# Fitting a minibinder to a bacterial HEPN domain protein

The site on this bacterial HEPN domain-containing protein posed a mixed chemical problem: a binder had to cover a patch of methionines and aromatic rings while accommodating the charged and polar side chains around it.

Target sequence: MRDETVEWITQAEYDIDTAQAMFDAGRYIYSVFMSHLAIEKSLKAMVVEYLGEAPPKTHNLIYLLKLCKVELSDSQVRFIAQLNTAAVAIRYPDELKILIEQYPSSIAEKYLENAREVVKCLKQKAN

Starting 78-residue minibinder: KKHYELIFNNLMREGRKVMSPEEVEKAEKAFQRIMNGDDDDELEREKFIELLEVIMNAMLESEEYFGELEEEEEEENQ

Structure prediction before any mutation:
């Protein structure tokens, strides 16, 4: 693994820890935000490792997934697409206020656990 | 706690890209107060979570963050 790849993965692992802390505190929408950021960083790690290039400055998970061309299961790809759409909505202030109070814990839990597994899978593939 | 420091520093790496120097200083001072305080574990955790929320909100509400995303997508579509 390249040193930069290790750094991106390490940051993604801390983002998962942060997502867990926010989930445990009942801040479900913030847990979803951190789950998205963890996936973003782990995909950027794959761009660095396999393409040898600086990753683009984007938060679009589908773009990053297509760029790095790593093989994930169909269910993981579908999860990444769902998370990519969910995280865009958080970035609008009026919607964020509603989501802070109303975001379902079951959805946030699903995203967190799926994100943890994807980060673990991508870390393994970078070896 | 050492774990809090790792989480805070990792999140601040992203947060300082969109926060003013004043906001960064306030966040760093708030973190030091939490770590050096005599609060019980539950109150310490609550303060830490609230600090993380402040940083995350700065990231989510930043026009600079939103603008970089929009500009990058426009370049790709052209």
């Amino acid at each position: 693994m390249r040193d930069e790849t290790v750094e991106w993965i390490t940051q993604a692992e801390y983002d998962i820890d942060t997502a867990q802390a926010m989930f445990d505190a009942g801040r479900y929408i913030y847990s979803v935000f951190m789950s998205h950021l963890a996936i973003e960083k782990s995909l950027k790690a794959m761009v660095v490792e396999y393409l040898g290039e600086a990753p683009p400055k984007t938060h679009n998970l589908i773009y990053l997934l297509k760029l790095c061309k790593v093989e994930l299961s169909d269910s993981q790809v579908r999860f990444i697409a769902q998370l990519n759409t969910a995280a865009v909505a958080i970035r609008y202030p009026d919607e964020l206020k509603i989501l802070i109070e109303q975001y379902p814990s079951s959805i946030a839990e699903k995203y967190l656990e799926n994100a943890r597994e994807v980060v673990k899978c991508l870390k393994q593939k970078a070896n | 706690k050492k774990h809090y420091e790792l989480i805070f520093n990792n999140l601040m790496r992203e947060g300082r890209k969109v926060m003013s120097p004043e906001e960064v200083e306030k966040a760093e001072k708030a973190f030091q107060r939490i770590m050096n305080g005599d609060d019980d574990d539950e109150l310490e955790r609550e303060k830490f979570i609230e600090l993380l929320e402040v940083i995350m909100n700065a990231m989510l509400e930043s026009e600079e963050y939103f603008g970089e995303l929009e500009e990058e997508e426009e370049e790709e579509n052209q």

Nothing here was measured: the structures were predicted, and every binding outcome was inferred from them.

Binder helix 1 ran along target Gln11, Tyr14 and Thr18. Helix 3 covered the hydrophobic patch of target Met22, Tyr30, Phe33 and Met34, while helix 4 and the acidic tail reached the target loop bearing Thr58 and His59. Each variant was made from, and compared with, the best design so far.

## Tyr65Leu and Glu72Gln

With Tyr65Leu and Glu72Gln, the design was predicted to bind far worse. Tyr65, in helix 4, had rested against target His59 and hydrogen-bonded to it, while Glu72 in the tail had touched target Thr58. Neither replacement held a partner. Leucine lacks both ring and hydroxyl, a plausible cost, though the two effects were not separated.

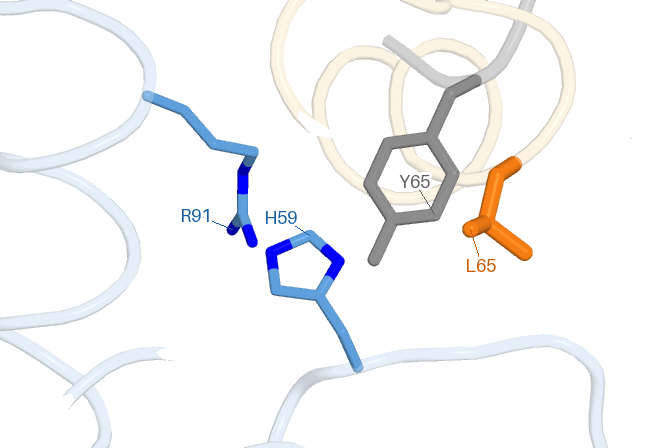
Tyr65Leu near target His59 and Arg91, with the old side chain gray, the new one orange and target residues blue. Here and below, any dashes link polar atoms that lie close in one sampled model; the text counts only contacts that most of the models share.

## Asn57Trp and Tyr65His

Asn57Trp with Tyr65His came out far behind in the prediction. In helix 3, tryptophan exchanged the asparagine's hydrogen bond to target Tyr30 for contact with target Leu96, which binder Leu60 no longer reached. Histidine at 65 failed to hold target His59, suggesting that not every aromatic ring could stand in for tyrosine.

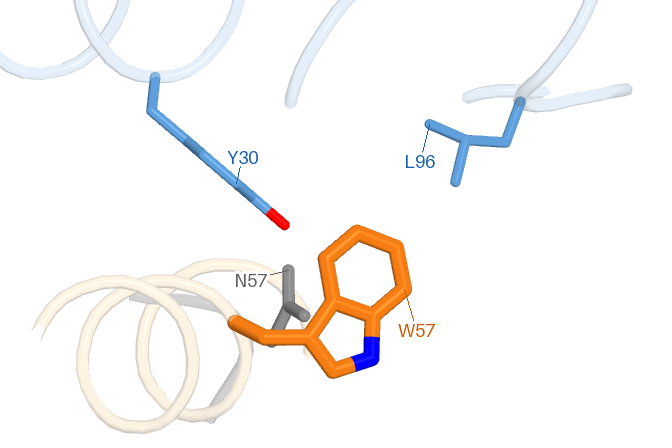
Asn57Trp with target Tyr30 and Leu96.

## Leu6Tyr and Ile7Thr

Leu6Tyr and Ile7Thr, both in helix 1, left predicted binding about unchanged. Tyrosine lay against target Tyr14 as leucine had, and the smaller threonine kept target Thr18 but lost Asp17. Elsewhere, binder Glu70 gained a salt bridge to target Arg91 and binder Asn57 lost its hydrogen bond, changes that may have offset each other.

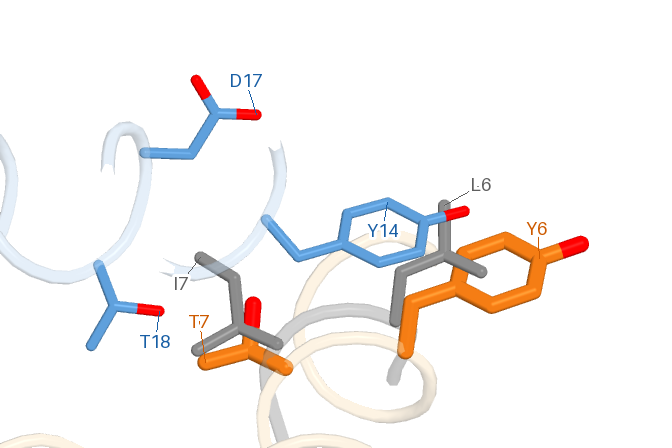
Leu6Tyr and Ile7Thr beside target Tyr14, Asp17 and Thr18.

## Ile49Gln and Glu53Phe

Substituting Ile49Gln and Glu53Phe in helix 3 sharply reduced predicted binding. Ile49 had nestled among target Ala21, Met22, Ala25 and Arg27, and Glu53 had formed a salt bridge with that arginine. The variant could not be placed reliably, so its contacts were unknown. A polar amide in a largely nonpolar niche and the loss of a charge pair could each have contributed.

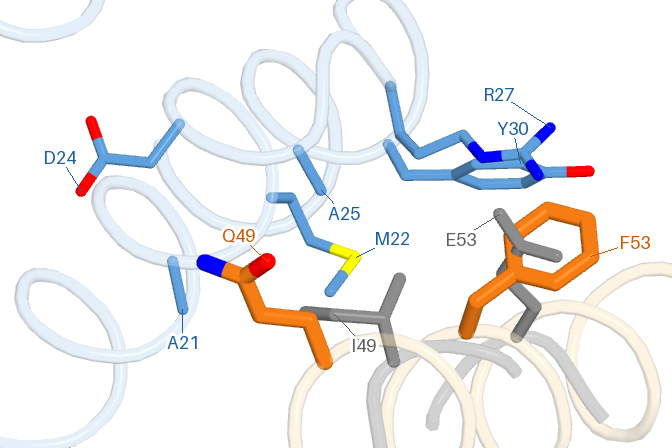
Ile49Gln and Glu53Phe with target Ala21, Met22, Ala25, Arg27 and Tyr30.

## Arg13Asn, Leu60Gln and Glu72Asn

Together, Arg13Asn, Leu60Gln and Glu72Asn were expected to hurt badly. Leu60, in helix 3, had sat among target Tyr30, Phe33, Ile90 and Leu96, whereas glutamine retained only Phe33. Binder Asn13 lost target Gln11, although Asn72 gained a hydrogen bond to target Thr58. Poorer hydrophobic packing at 60 seemed the likeliest cause, but it was not tested alone.

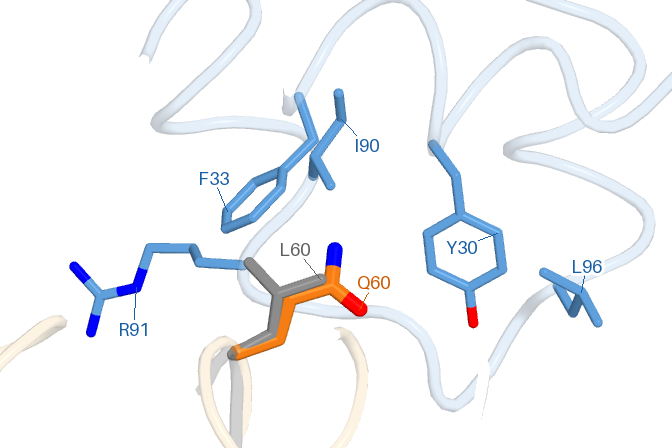
Leu60Gln among target Tyr30, Phe33, Ile90 and Leu96.

## Leu6Arg and Leu69His

The variant carrying Leu6Arg and Leu69His came out roughly level in the prediction. Arginine still leaned on target Tyr14, as its long, flat-ended side chain can do against a ring. In helix 4, histidine gave up the leucine's contact with target His59, hinting that this contact mattered little.

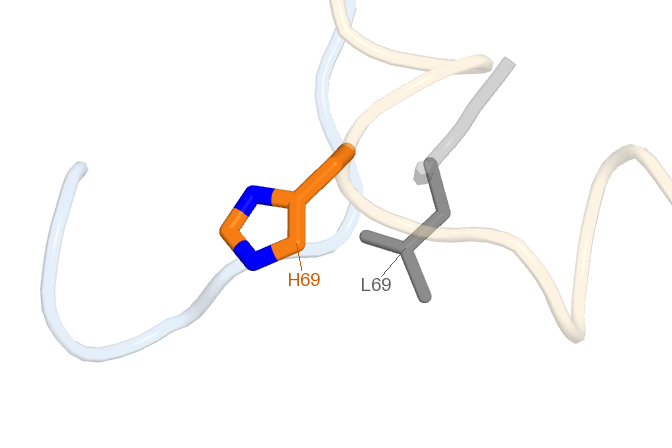
Leu69His, with the old binder overlaid on the new pose and no target residue near enough to draw.

## Ile49Val and Glu53Asp

Ile49Val and Glu53Asp produced a variant predicted to bind much worse. No trustworthy arrangement of the complex emerged. Each substitution preserved the chemistry while removing one carbon, so reach may have mattered: valine might underfill the niche beside target Met22, and aspartate might fall short of target Arg27.

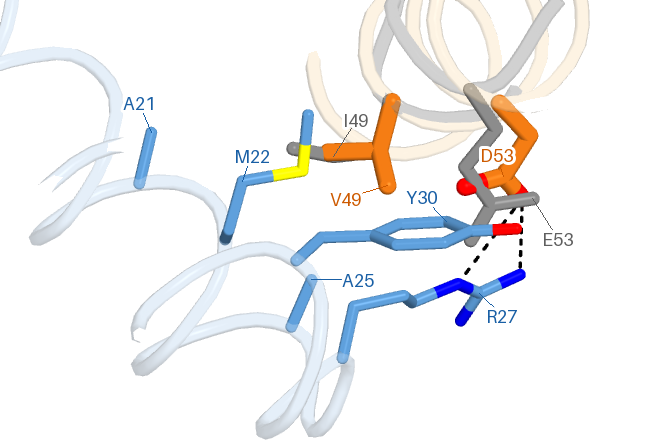
Ile49Val and Glu53Asp with target Ala21, Met22, Ala25, Arg27 and Tyr30.

## Asn10Gln, Met56Tyr and Tyr65Ile

With Asn10Gln, Met56Tyr and Tyr65Ile, predicted binding fell steeply, and the binder's placement became uncertain. Met56 had occupied the middle of the patch, against target Met22, Tyr30, Phe33 and Met34, where a rigid tyrosine may have been too bulky. The other substitutions altered side chains that had hydrogen-bonded to target Asp15 and His59, so no single cause could be assigned.

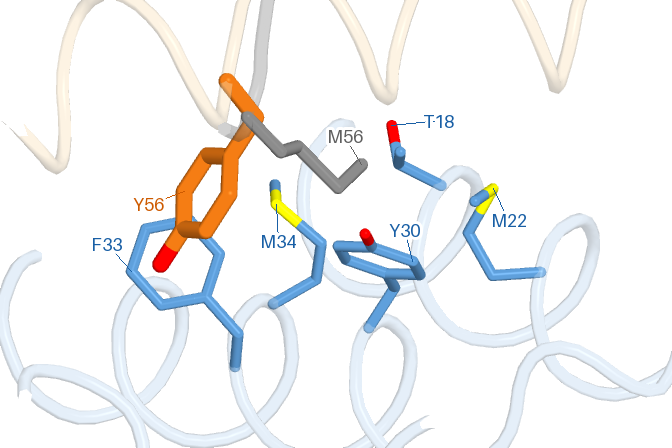
Met56Tyr overlaid on the earlier design's pose, with target Met22, Tyr30, Phe33 and Met34.

## His3Tyr and Leu69Trp

His3Tyr and Leu69Trp were expected to make little difference. Near the start of helix 1, tyrosine added a hydrogen bond to target Asp17, while tryptophan kept target His59 and also reached Arg91. The contacts alone did not explain why these additions brought no gain.

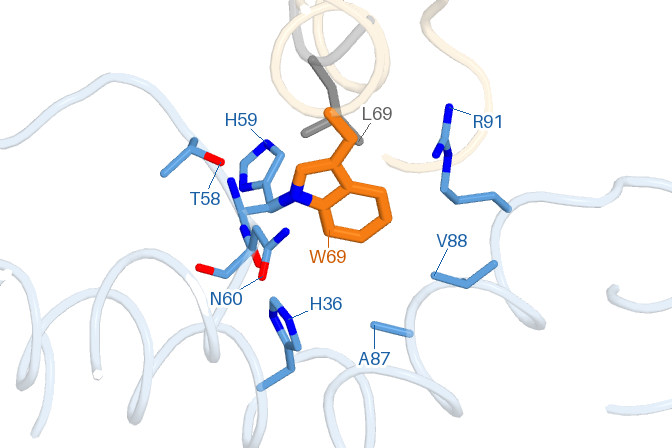
Leu69Trp near target Thr58, His59, Ala87 and Arg91.

## Leu52Ala and Met56Lys

Leu52Ala and Met56Lys put the design far behind in the prediction, with no dependable model of the complex. Alanine probably left target Met22 less covered than leucine had. Lysine resembles methionine in length and flexibility, but in the original arrangement it would have carried a charge into the hydrophobic patch, where shedding water is costly.

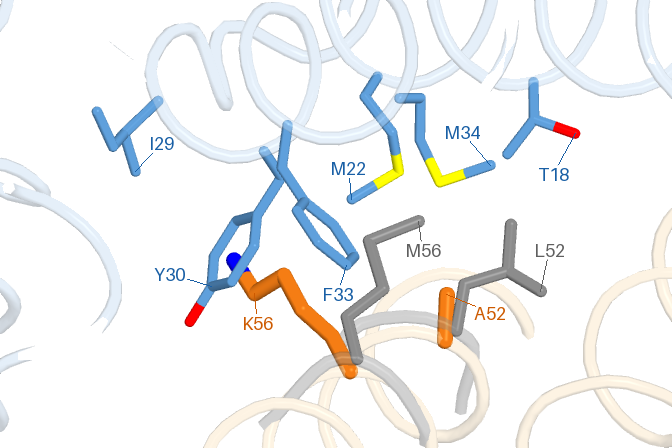
Leu52Ala and Met56Lys overlaid on the earlier design's pose, with target Met22, Tyr30, Phe33 and Met34.

## Glu50Arg and Glu72Asp

After Glu50Arg and Glu72Asp, predicted binding was essentially unchanged. Glu50, in helix 3, had only grazed target Arg27, and its replacement brought a like charge close by. Solvent may have screened the repulsion. The shorter Asp72 lost target Thr58, suggesting that this tail contact was dispensable.

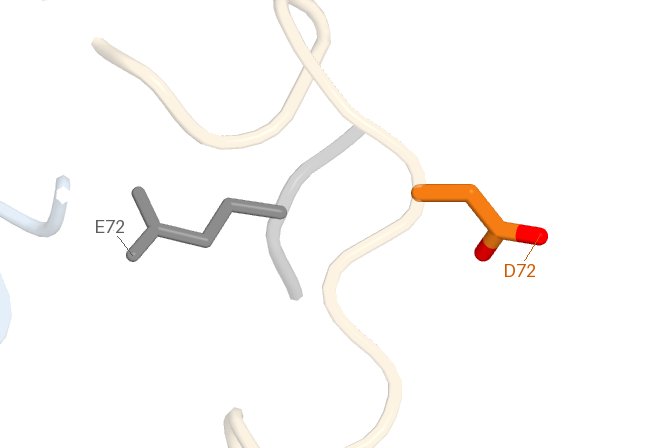
Glu72Asp, with the old binder superimposed on the new pose and no target residue within drawing range.

## Leu11Ala and Leu52Ile

The combination of Leu11Ala and Leu52Ile was predicted to bind far worse. In helix 1, alanine no longer reached target Met34, whereas Ile52 still met target Met22. Binder Glu14 also lost its packing against target Lys41, and binder Met56 lost target Phe33. A cavity at 11 might have loosened both helices, though the change of shape at 52 could have contributed.

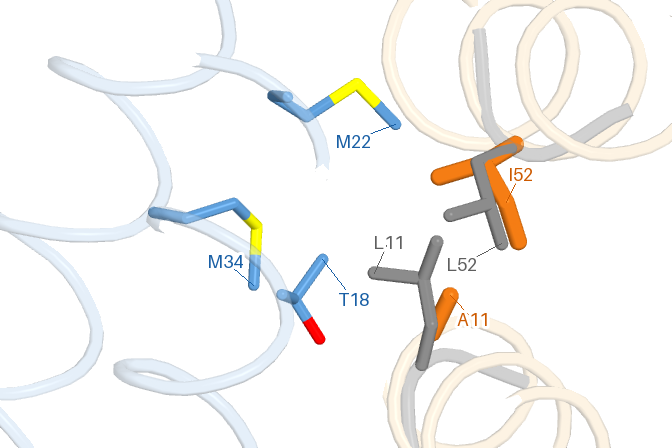
Leu11Ala and Leu52Ile with target Thr18, Met22 and Met34.

## Ile49Phe and Glu72Asp

Ile49Phe paired with Glu72Asp was expected to hurt severely, and the binder could not be positioned with confidence. Because Glu72Asp had been tolerated alongside Glu50Arg, suspicion fell on phenylalanine, whose ring was probably too large for the niche by target Ala21 and Ala25. The starting sequence remained the best design so far.

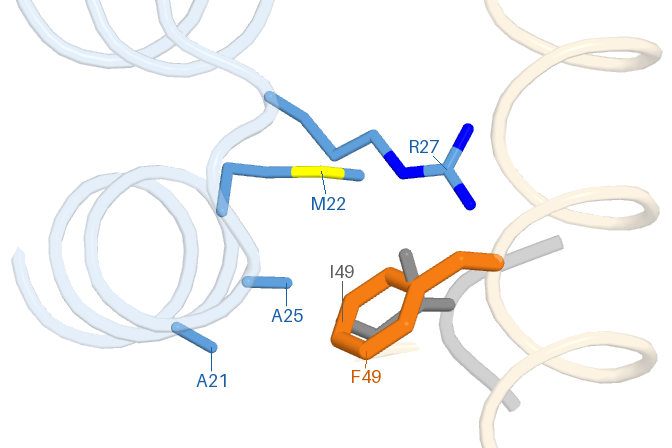
Ile49Phe beside target Ala21, Met22, Ala25 and Arg27.

## Met56Ile and Glu76Asn

Met56Ile and Glu76Asn improved predicted binding, and both were carried forward. Isoleucine touched target Met22, Tyr30, Phe33 and Met34 just as methionine had. In the tail, Asn76 let go of target Tyr63, and binder Ile7 lost target Thr18. These contacts did not explain the gain. A less flexible hydrophobe may have given up less freedom in the complex, but neither substitution was isolated.

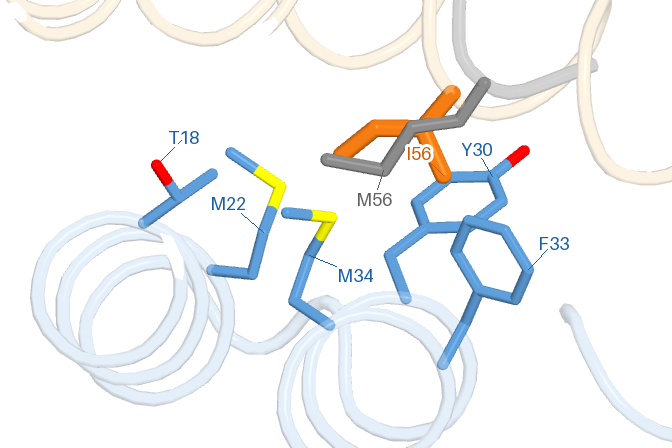
Met56Ile among target Thr18, Met22, Tyr30, Phe33 and Met34.

## Leu52Ile and Leu69Met

Added to this new background, Leu52Ile and Leu69Met came out behind in the prediction and were dropped. Leu69 had by now settled against target Arg91, a contact that methionine did not keep. Ile52 still touched target Met22, and binder Ile7 regained target Thr18. Both variants containing Leu52Ile had fared poorly, so branching close to the backbone may have been awkward there.

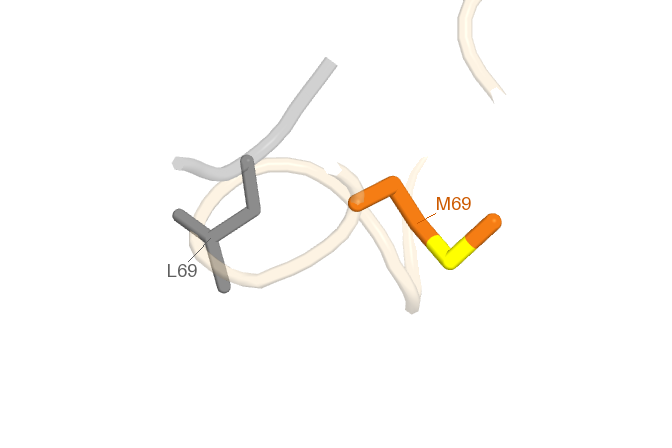
Leu69Met, with the old binder aligned to the new pose and no target residue close enough to show.

## Leu60Met, Glu61Thr and Leu69Asp

The variant with Leu60Met, Glu61Thr and Leu69Asp was predicted to bind better and became the best design so far. Methionine held target Tyr30 and Phe33 but lost Ile90 and Leu96. Thr61, replacing a glutamate without a steady partner, merely brushed target Leu96, and Asp69 lost target Arg91. The contacts offered no clear reason for the improvement, although methionine, unlike the earlier glutamine, kept position 60 nonpolar.

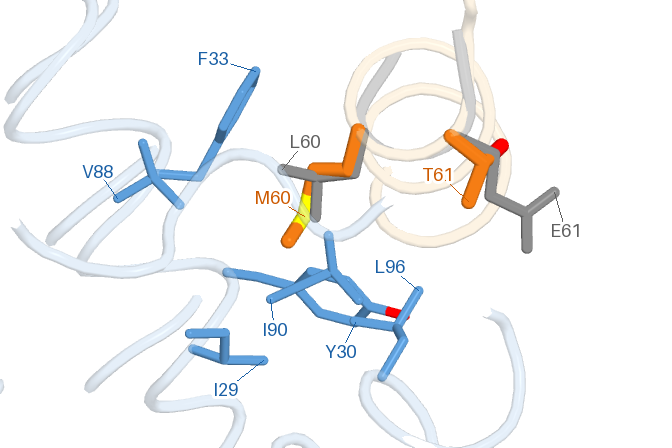
Leu60Met and Glu61Thr with target Tyr30, Phe33, Ile90 and Leu96.

## Ile7Met and Phe66Trp

Ile7Met and Phe66Trp came out ahead in the prediction and were kept. In helix 4, Phe66 had scarcely reached target His59, but tryptophan lay against target Phe33, His59, Ile90 and Arg91. Its larger ring plausibly linked the hydrophobic patch to the loop. Helix 1 may have shared the credit, since Met7 touched target Thr18 as well as Asp17, and binder His3 gained target Tyr14.

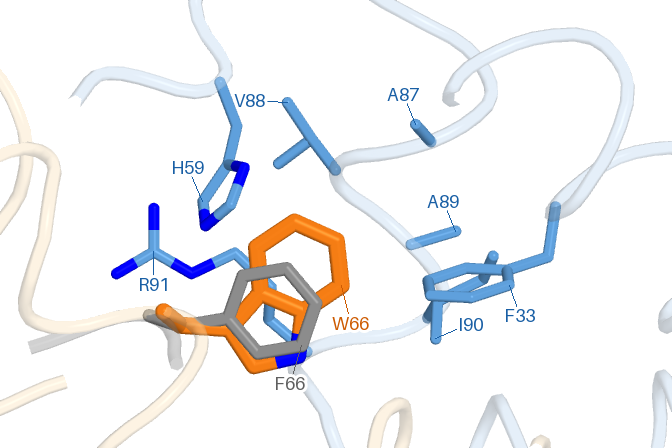
Phe66Trp with target Phe33, His59, Ile90 and Arg91.

## The accumulated substitutions

The best design overall: KKHYELMFNNLMREGRKVMSPEEVEKAEKAFQRIMNGDDDDELEREKFIELLEVIINAMMTSEEYWGEDEEEEEENNQ

It carried Ile7Met, Met56Ile, Leu60Met, Glu61Thr, Phe66Trp, Leu69Asp and Glu76Asn, and was predicted to bind far better than the start. In its confidently modelled interface, binder Met60 now reached target Ile90 and Leu96, and binder Asp69 hydrogen-bonded to target Thr58 and the backbone of His59. Neither residue had made those contacts when first introduced.

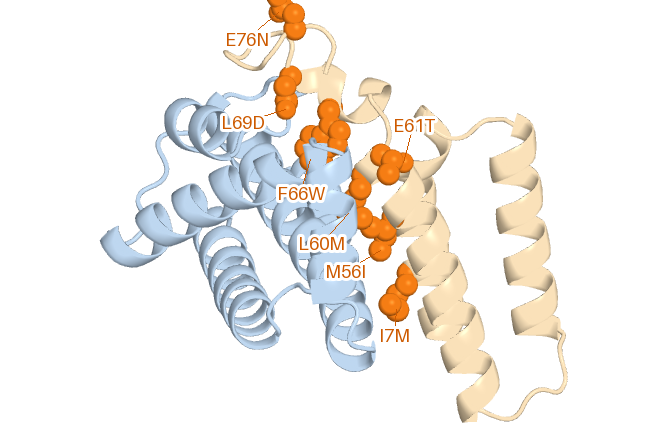
The whole final complex, with the target pale blue, the binder pale orange and side chains that differ from the start as orange spheres.

## What this target wants from a binder

The predictions favored a closely fitted nonpolar face on binder helix 3: isoleucine at 49, leucine at 52, isoleucine at 56 and methionine at 60, supported by Leu11 against target Met34. Around it, the favored design kept binder Glu53 paired with target Arg27, Glu14 with target Lys41, and Asn10 with target Asp15. Tyrosine at 65 and tryptophan at 66 suited the surface between target Phe33 and His59, and methionine at 7 suited target Thr18. Binder positions 3, 6, 50, 69 and 72 appeared more forgiving.

Because substitutions always came in groups, these preferences remained inferences. The predictions argued against polar or charged side chains at binder positions 49, 56 and 60, bulky rings at 49 and 56, shorter side chains at 11, 49, 52 and 53, isoleucine at 52, and the replacement of Tyr65.